User: The target is glutamyl-Q tRNA(Asp) synthetase from Gammaproteobacteria.

Target sequence: MTADYIGRFAPSPTGPLHIGSLLTAVASYADAKANQGTWLVRMEDIDPPREMSGAADSILDTLQHYGLHWDGEVYYQSQRQQHYEDAVRQLIDTHQAFYCTCSRTQILAASGSTTYPGTCRQCHTTPSSPYAVRLQVIDRNIRFHDTLQGSMVCNLKQHGGDFVIKRKEGLYAYHLAVVLDDAEQGITHVVRGSDLLESTFSHWHLQTVMGLPHPHYSHLPVIVNHAGQKLSKQTYAEPIPHTNPAPYLLYCLHALGQHPPQSLKGASAATILLWATEHWCLQSVPHQRTIREQSLQHPAS

Starting minibinder: QRKVDFDDPEIVAKLLIQVFKAAQDDPNGEYTEKEMKILFKELEELTKNPEVIKILKKSKKEVLKYLQ

Co-folded model of the target and the binder:
């Protein structure tokens, strides 16, 4: 299989990298390199109100300090707006998407749930009031196999309904951008956190509707604190330092079930990652949605 | 014709729990944590009902941190 594996790390620039995002970067890198593949980085800078000035450069700088060297050019989703708009136009023109002027309160009142009831499905001309664009879903089971989490099934009509691909603010939804750019970059394998596992049904549906390939999916456990909360900027996860990457890389490899030897303590990032690539076993990654932080050896101690 | 009786605290509590679950199940969807907070503030008159709060304490107390 020549050039058969193309993977990626696709962070949003909402802050510096933390241990949870480093875990995803290490896993996606090792899986790609263990398969003699390509590892890309895409900056998912599609939501400016959430973004932190300088975070994109900080993330790339941290990846370099940790020996996580990407292939090719870094994609910036902020530079791809016309591609997303062209896709939205095409979907509306083929009646696979529609304009929606419903408020969230109107949806709750109409359906008795968060499931979109289909109110605006026939709206294919631009409204004069603020609008979102929704992708139409079908009343059937979507099935995919996740390498770590197993067989997955969902009927989107019964769980969420027609979903937003362009928001009322004019910003493109994550679900649209991730699918289009994974296809554009030829991504064959998606290795990402389990917080995105259920989102895969929306991604799978959009890929089917647009005639795009389905990558292989592997959803990693996410590290949670003592309260069971995902480590994120909202839960005050600390940025990983640029100095002394070895403890943090080894922490990630232990969390990923890779059992690095004690002889790697104090080794360079390059040495640790070479070991990780040579010994990488995806099936040893815990087959679960979360890993509790207290079950891991803290790298700063 | 409305399907939902917002005067019924059982129904209001059920809706709030469903919004919270949607935010957890699809963090990049329509009901993000940020949008959940905004929606809960827009529904403030419904969420201050003591009977709604009582039901949430029994069934899904995690929702209560977003009602402030």
């Amino acid at each position: 299989m020549t050039a058969d594996y193309i993977g990626r790390f696709a962070p949003s620039p909402t802050g510096p990298l933390h241990i949870g995002s480093l875990l995803t970067a290490v896993a996606s890198y090792a899986d790609a390199k263990a398969n003699q593949g390509t590892w890309l980085v895409r900056m998912e800078d599609i939501d400016p109100p959430r973004e932190m000035s300088g975070a994109a450069d900080s993330i790339l700088d941290t990846l370099q300090h940790y020996g996580l060297h990407w292939d090719g050019e870094v994609y910036y989703q902020s530079q791809r707006q016309q591609h997303y708009e062209d896709a939205v136009r095409q979907l509306i023109d083929t009646h696979q998407a529609f304009y929606c002027t419903c408020s969230r309160t109107q949806i709750l009142a109409a359906s008795g749930s968060t499931t979109y009831p289909g109110t605006c499905r026939q709206c294919h001309t631009t409204p004069s009031s603020p609008y979102a664009v929704r992708l139409q879903v079908i009343d059937r089971n979507i099935r995919f196999h996740d390498t770590l989490q197993g067989s997955m099934v969902c009927n989107l009509k019964q769980h969420g309904g027609d979903f937003v691909i362009k928001r009322k603010e004019g910003l493109y939804a994550y679900h649209l951008a991730v699918v289009l750019d994974d296809a554009e970059q030829g991504i064959t394998h998606v290795v990402r956190g389990s917080d995105l596992l259920e989102s895969t049904f929306s991604h799978w549906h959009l890929q089917t509707v647009m005639g795009l390939p389905h990558p292989h999916y592997s959803h990693l456990p996410v590290i949670v604190n003592h309260a069971g909360q995902k480590l994120s900027k909202q839960t005050y996860a600390e940025p990983i330092p640029h100095t002394n990457p070895a403890p943090y890389l080894l922490y990630c490899l232990h969390a990923l079930g890779q059992h690095p030897p004690q002889s790697l303590k104090g080794a360079s990032a390059a040495t640790i990652l070479l070991w990780a690539t040579e010994h990488w076993c995806l099936q040893s990654v815990p087959h679960q949605r979360t890993i509790r932080e207290q079950s891991l050896q803290h790298p700063a101690s | 014709q409305r399907k939902v009786d917002f005067d019924d605290p059982e129904i209001v509590a059920k809706l709030l729990i469903q919004v919270f679950k949607a935010a957890q199940d699809d963090p990049n969807g329509e009901y993000t944590e940020k949008e959940m907070k905004i929606l809960f503030k827009e529904l403030e008159e419904l969420t201050k009902n003591p009977e709604v709060i009582k039901i949430l304490k029994k069934s899904k107390k995690e929702v209560l941190k977003y009602l402030q």

Expert: Every structure and every shift in binding here is a prediction, not a measurement.

User: Is this binder improved by changing lysine 3 to leucine and proline 27 to alanine?

Expert: It appears not; predicted binding is about the same, so the starting design remains the current lead. Position 3 only grazes target Ala109 either way. Ala27 gains contact with target Tyr174, while binder Asp26 loses hydrogen bonds to target His175 and Ser199, so gains and losses may cancel.

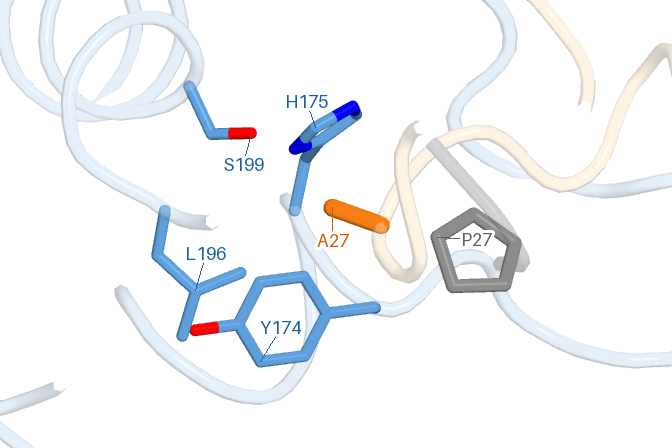
Proline 27 to alanine near target Tyr174 and Leu196, with the old side chain gray, the new one orange and target residues blue. Only one of the repeated predictions is pictured each time, with dashes for its possible hydrogen bonds; the text counts only contacts that most of the models share.

User: Should glutamine 18 to asparagine and aspartate 26 to threonine go into affinity maturation?

Expert: No; they are predicted to undermine binding severely. Gln18 rests against target Ser113, and Asp26 hydrogen-bonds to target His175 and Ser199. The variant cannot be placed reliably, and neither change can be blamed alone.

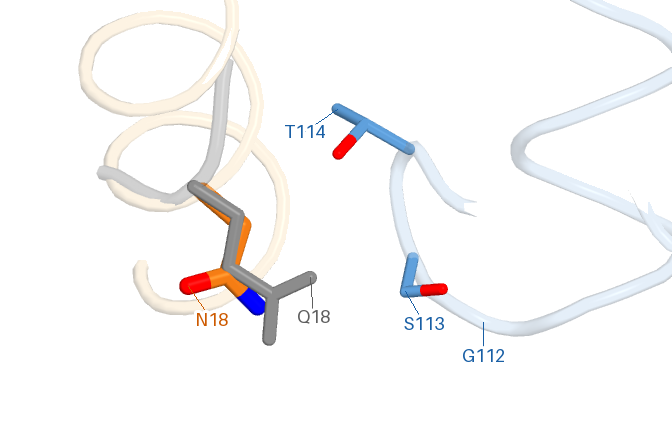
Glutamine 18 to asparagine beside target Gly112, Ser113 and Thr114.

User: Predict the consequence of asparagine 28 to aspartate for target engagement.

Expert: Much weaker engagement is expected. Asn28 lies against target Tyr174, whereas the variant has no dependable binding position. Aspartate is nearly the same shape, which suggests the negative charge is the problem.

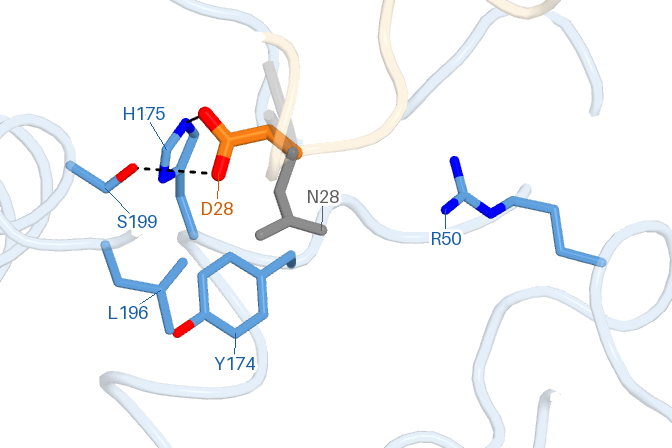
Asparagine 28 to aspartate near target Tyr174 and His175.

User: Would asparagine 28 to glutamate make the binder better?

Expert: Probably not; modelled binding is far worse. Again no clear arrangement replaces the one against target Tyr174, so extra reach apparently does not rescue an acid here.

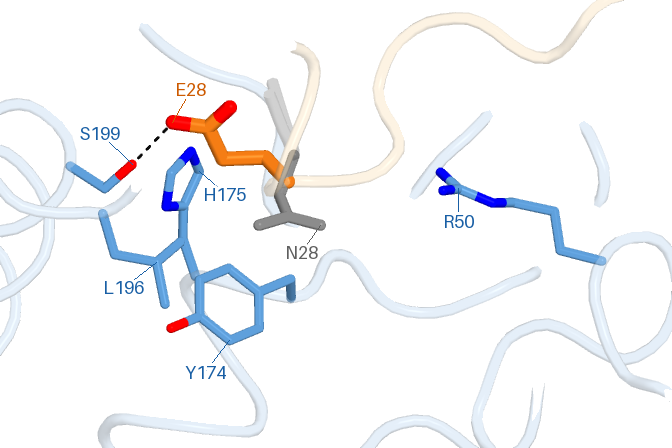
Asparagine 28 to glutamate near target Tyr174 and His175.

User: Do proline 27 to leucine, tyrosine 31 to aspartate and leucine 43 to alanine improve binding?

Expert: No, predicted binding is much worse, and the placement is uncertain. Pro27 and Leu43 only skim the target, but Tyr31 leans on target Arg104 and Thr114. Losing that ring may matter, though this round does not isolate it.

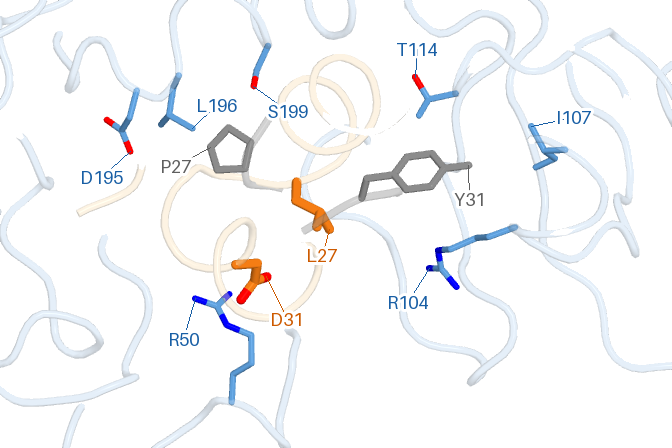
Tyrosine 31 to aspartate and proline 27 to leucine, with target Arg104, Thr114 and Leu196.

User: Is the binder improved by leucine 15 to isoleucine and aspartate 26 to asparagine?

Expert: It appears not; computed binding worsens sharply, with no convincing complex. Different branching could spoil Leu15's fit against target Gly112, or a neutral amide could weaken Asp26's hydrogen bonds.

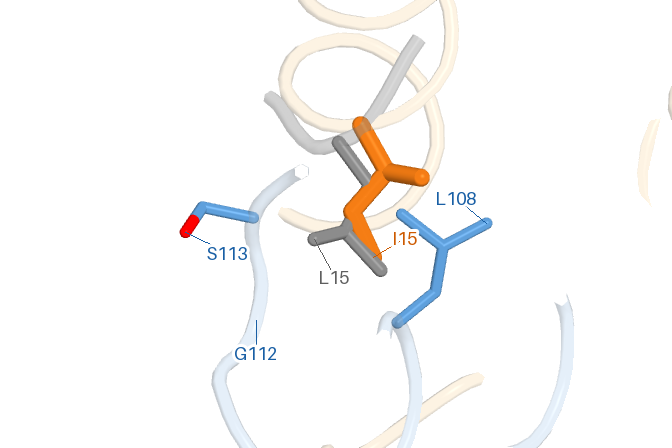
Leucine 15 to isoleucine near target Leu108, Gly112 and Ser113.

User: Should isoleucine 38 to threonine go into affinity maturation?

Expert: Yes; it boosts predicted binding and gives the current lead. Neither residue at this second-helix position holds a target contact, so the effect looks indirect. In the binder's central loop, Pro27 now meets target Tyr174 and Leu196, and Asn28 trades packing against target Tyr174 for a hydrogen bond to target Val164's backbone. Binder Asp26 loses its bonds to target His175 and Ser199.

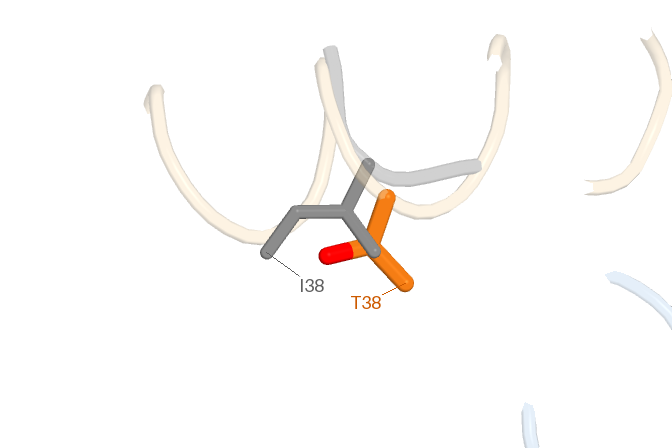
Isoleucine 38 to threonine, with no target residue close enough to draw.

User: Predict the consequence of leucine 15 to asparagine.

Expert: Expect far weaker engagement. Leu15, in the first helix, covers target Gly112, and the variant finds no settled position. Glycine leaves backbone exposed, which leucine's nonpolar tip probably covers better than a polar amide.

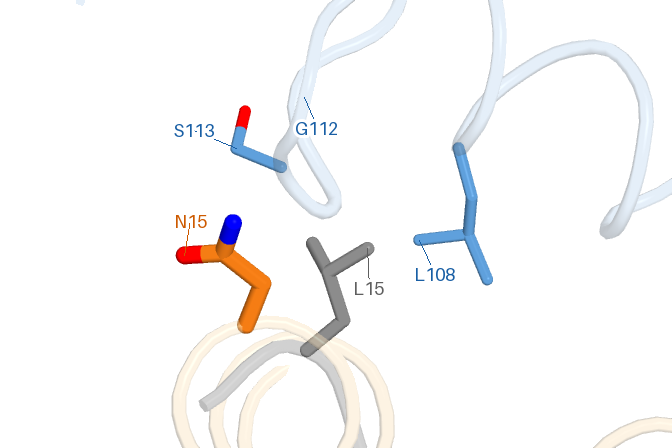
Leucine 15 to asparagine near target Leu108, Gly112 and Ser113.

User: Would arginine 2 to lysine, leucine 39 to phenylalanine and leucine 43 to isoleucine make the binder better?

Expert: Probably not; the prediction is much worse. Positions 2 and 43 lose marginal contacts. Phe39 keeps leucine's target partners, Arg104, Thr105 and Leu108, but the binder shifts, taking Leu15 off target Gly112 and Pro27 off target Tyr174. The ring's bulk is one possible cause.

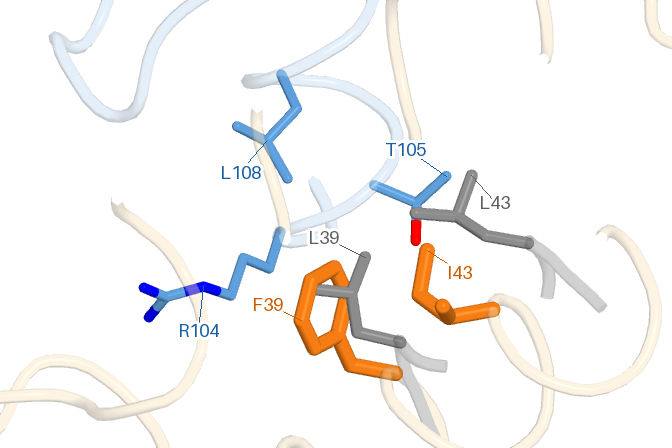
Leucine 39 to phenylalanine and leucine 43 to isoleucine, with target Arg104, Thr105 and Leu108.

User: Do glutamine 18 to isoleucine, asparagine 28 to aspartate and leucine 39 to phenylalanine improve binding?

Expert: No, modelled binding falls steeply. Ile18 reaches target Gly112 as the binder shifts, but Asp28 lacks Asn28's hydrogen bonds to the target backbone at Val164, Tyr174 and His175. Aspartate's side chain cannot donate such bonds and is already harmful alone, though the other changes may contribute.

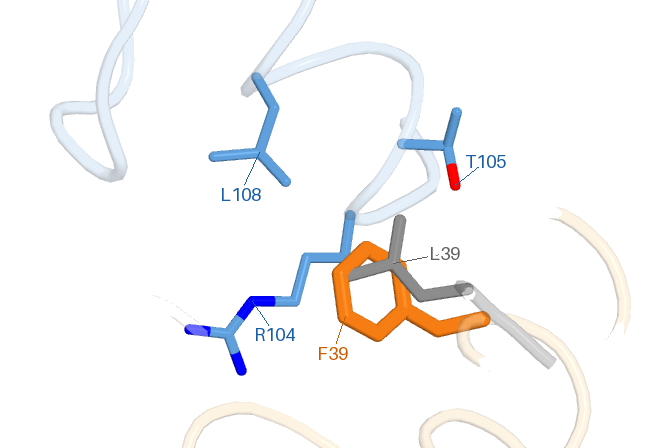
Leucine 39 to phenylalanine beside target Arg104, Thr105 and Leu108.

User: Is the binder improved by leucine 15 to lysine, leucine 39 to glutamate and leucine 43 to valine?

Expert: It appears not; predicted binding is far worse, without a trustworthy placement. Charges replace the leucines against target Gly112 and the target helix bearing Leu108, where shedding their water is probably costly.

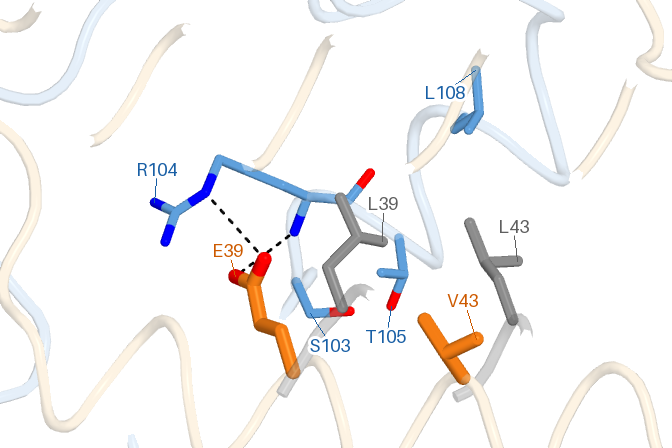
Leucine 39 to glutamate and leucine 43 to valine, with target Arg104, Thr105 and Leu108.

User: Should tyrosine 31 to leucine and glutamate 42 to proline go forward?

Expert: No; they greatly undermine computed binding and leave the complex ill-defined. They remove the groups that hydrogen-bond to target Arg104 and Thr105 respectively, and proline may also disrupt the binder's second helix.

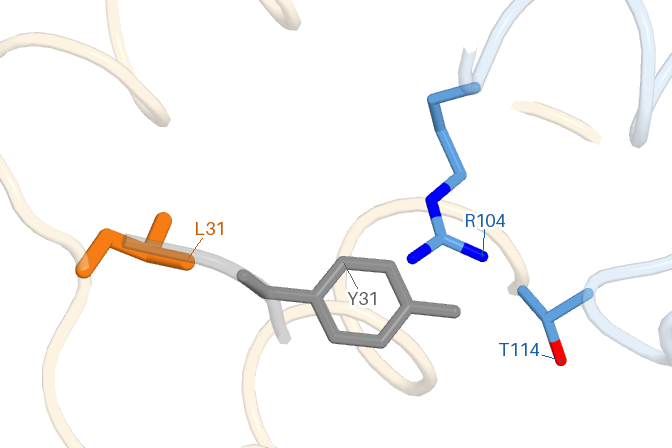
Tyrosine 31 to leucine near target Arg104 and Thr114.

User: Predict the consequence of glycine 29 to glutamate, glutamate 30 to aspartate and tyrosine 31 to tryptophan.

Expert: Much weaker engagement is predicted, with no reliable fit. Gly29's backbone hydrogen-bonds to target Arg167, Glu30 holds target Arg104 and Val164, and Tyr31 also grips that arginine. The loop may need glycine's flexibility, but the three effects cannot be separated.

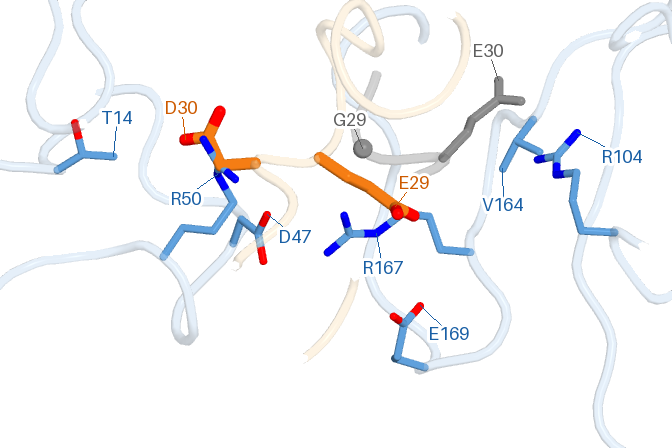
Glutamate 30 to aspartate and glycine 29 to glutamate, with target Arg104, Val164 and Arg167.

User: Would glutamate 30 to glutamine, tyrosine 31 to threonine and glutamate 35 to aspartate make the binder better?

Expert: Probably, yes; predicted binding improves, and this becomes the current lead. Glu35 sits near the like-charged target Glu169, whereas the shorter Asp35 forms a salt bridge with target Arg104. That may outweigh Gln30 losing its own salt bridge to that arginine and Thr31 scarcely reaching it.

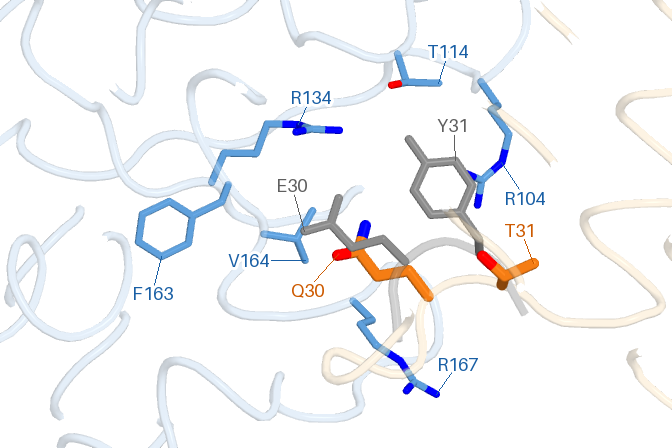
Glutamate 30 to glutamine and tyrosine 31 to threonine, with target Arg104, Val164 and Arg167.

User: Do glutamine 30 to glutamate and threonine 31 to tyrosine improve binding?

Expert: Yes, modelled binding improves, making this the current lead. Glu30 regains its hydrogen bond to target Val164's backbone, and Tyr31 again lies along target Arg104 and hydrogen-bonds to it. Only Asp35 remains from the previous round, which points to it as the source of that round's gain.

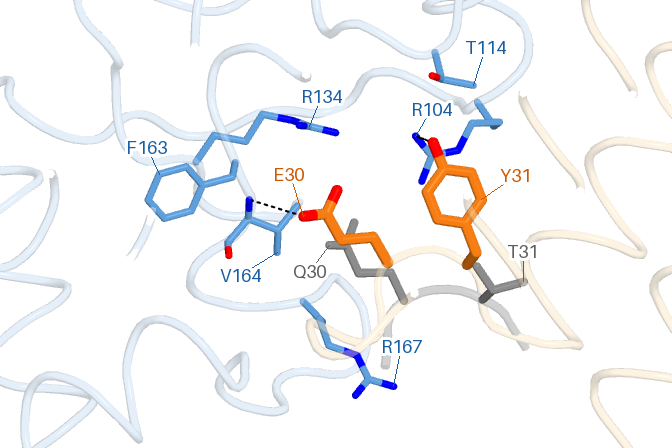
Glutamine 30 to glutamate and threonine 31 to tyrosine, with target Arg104, Val164 and Arg167.

User: Which design is best overall?

Expert: This last one, predicted to bind far better than the start. It carries isoleucine 38 to threonine and glutamate 35 to aspartate.

Final sequence: QRKVDFDDPEIVAKLLIQVFKAAQDDPNGEYTEKDMKTLFKELEELTKNPEVIKILKKSKKEVLKYLQ

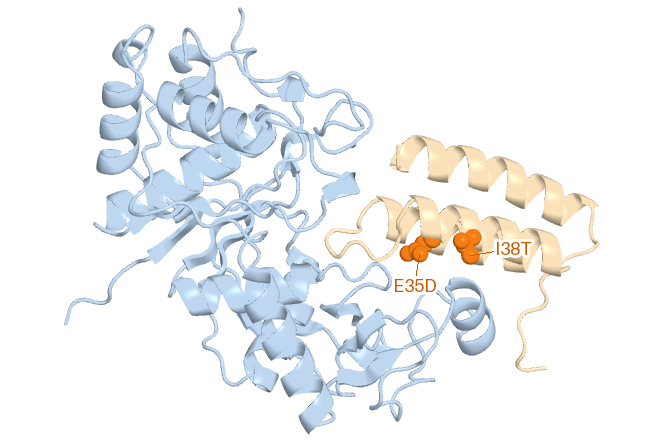
The final complex, with the target pale blue, the binder pale orange and side chains differing from the start as orange spheres.

User: What does this target want from a binder?

Expert: The predictions favor a closely fitted central loop: Pro27 against target Tyr174 and Leu196, a neutral amide at 28 bonding to target backbone, Gly29 by target Arg167, and Glu30 and an aromatic Tyr31 holding target Arg104.

Around it, they favor nonpolar Val4 and Phe6 on target Ala109, Leu15 on target Gly112, Val19 on target Leu108 and Leu39 on target Arg104 and Thr105. Polar Gln18 and Glu42 add hydrogen bonds to target Thr114 and Thr105. A short acid suits binder position 35, perhaps by easing repulsion, and threonine suits 38 without steady target contact.

They argue against acids at binder position 28 and asparagine at 15. Phenylalanine at 39, charges at 15 or 39 and proline at 42 also look unfavorable, though these appear only alongside other changes.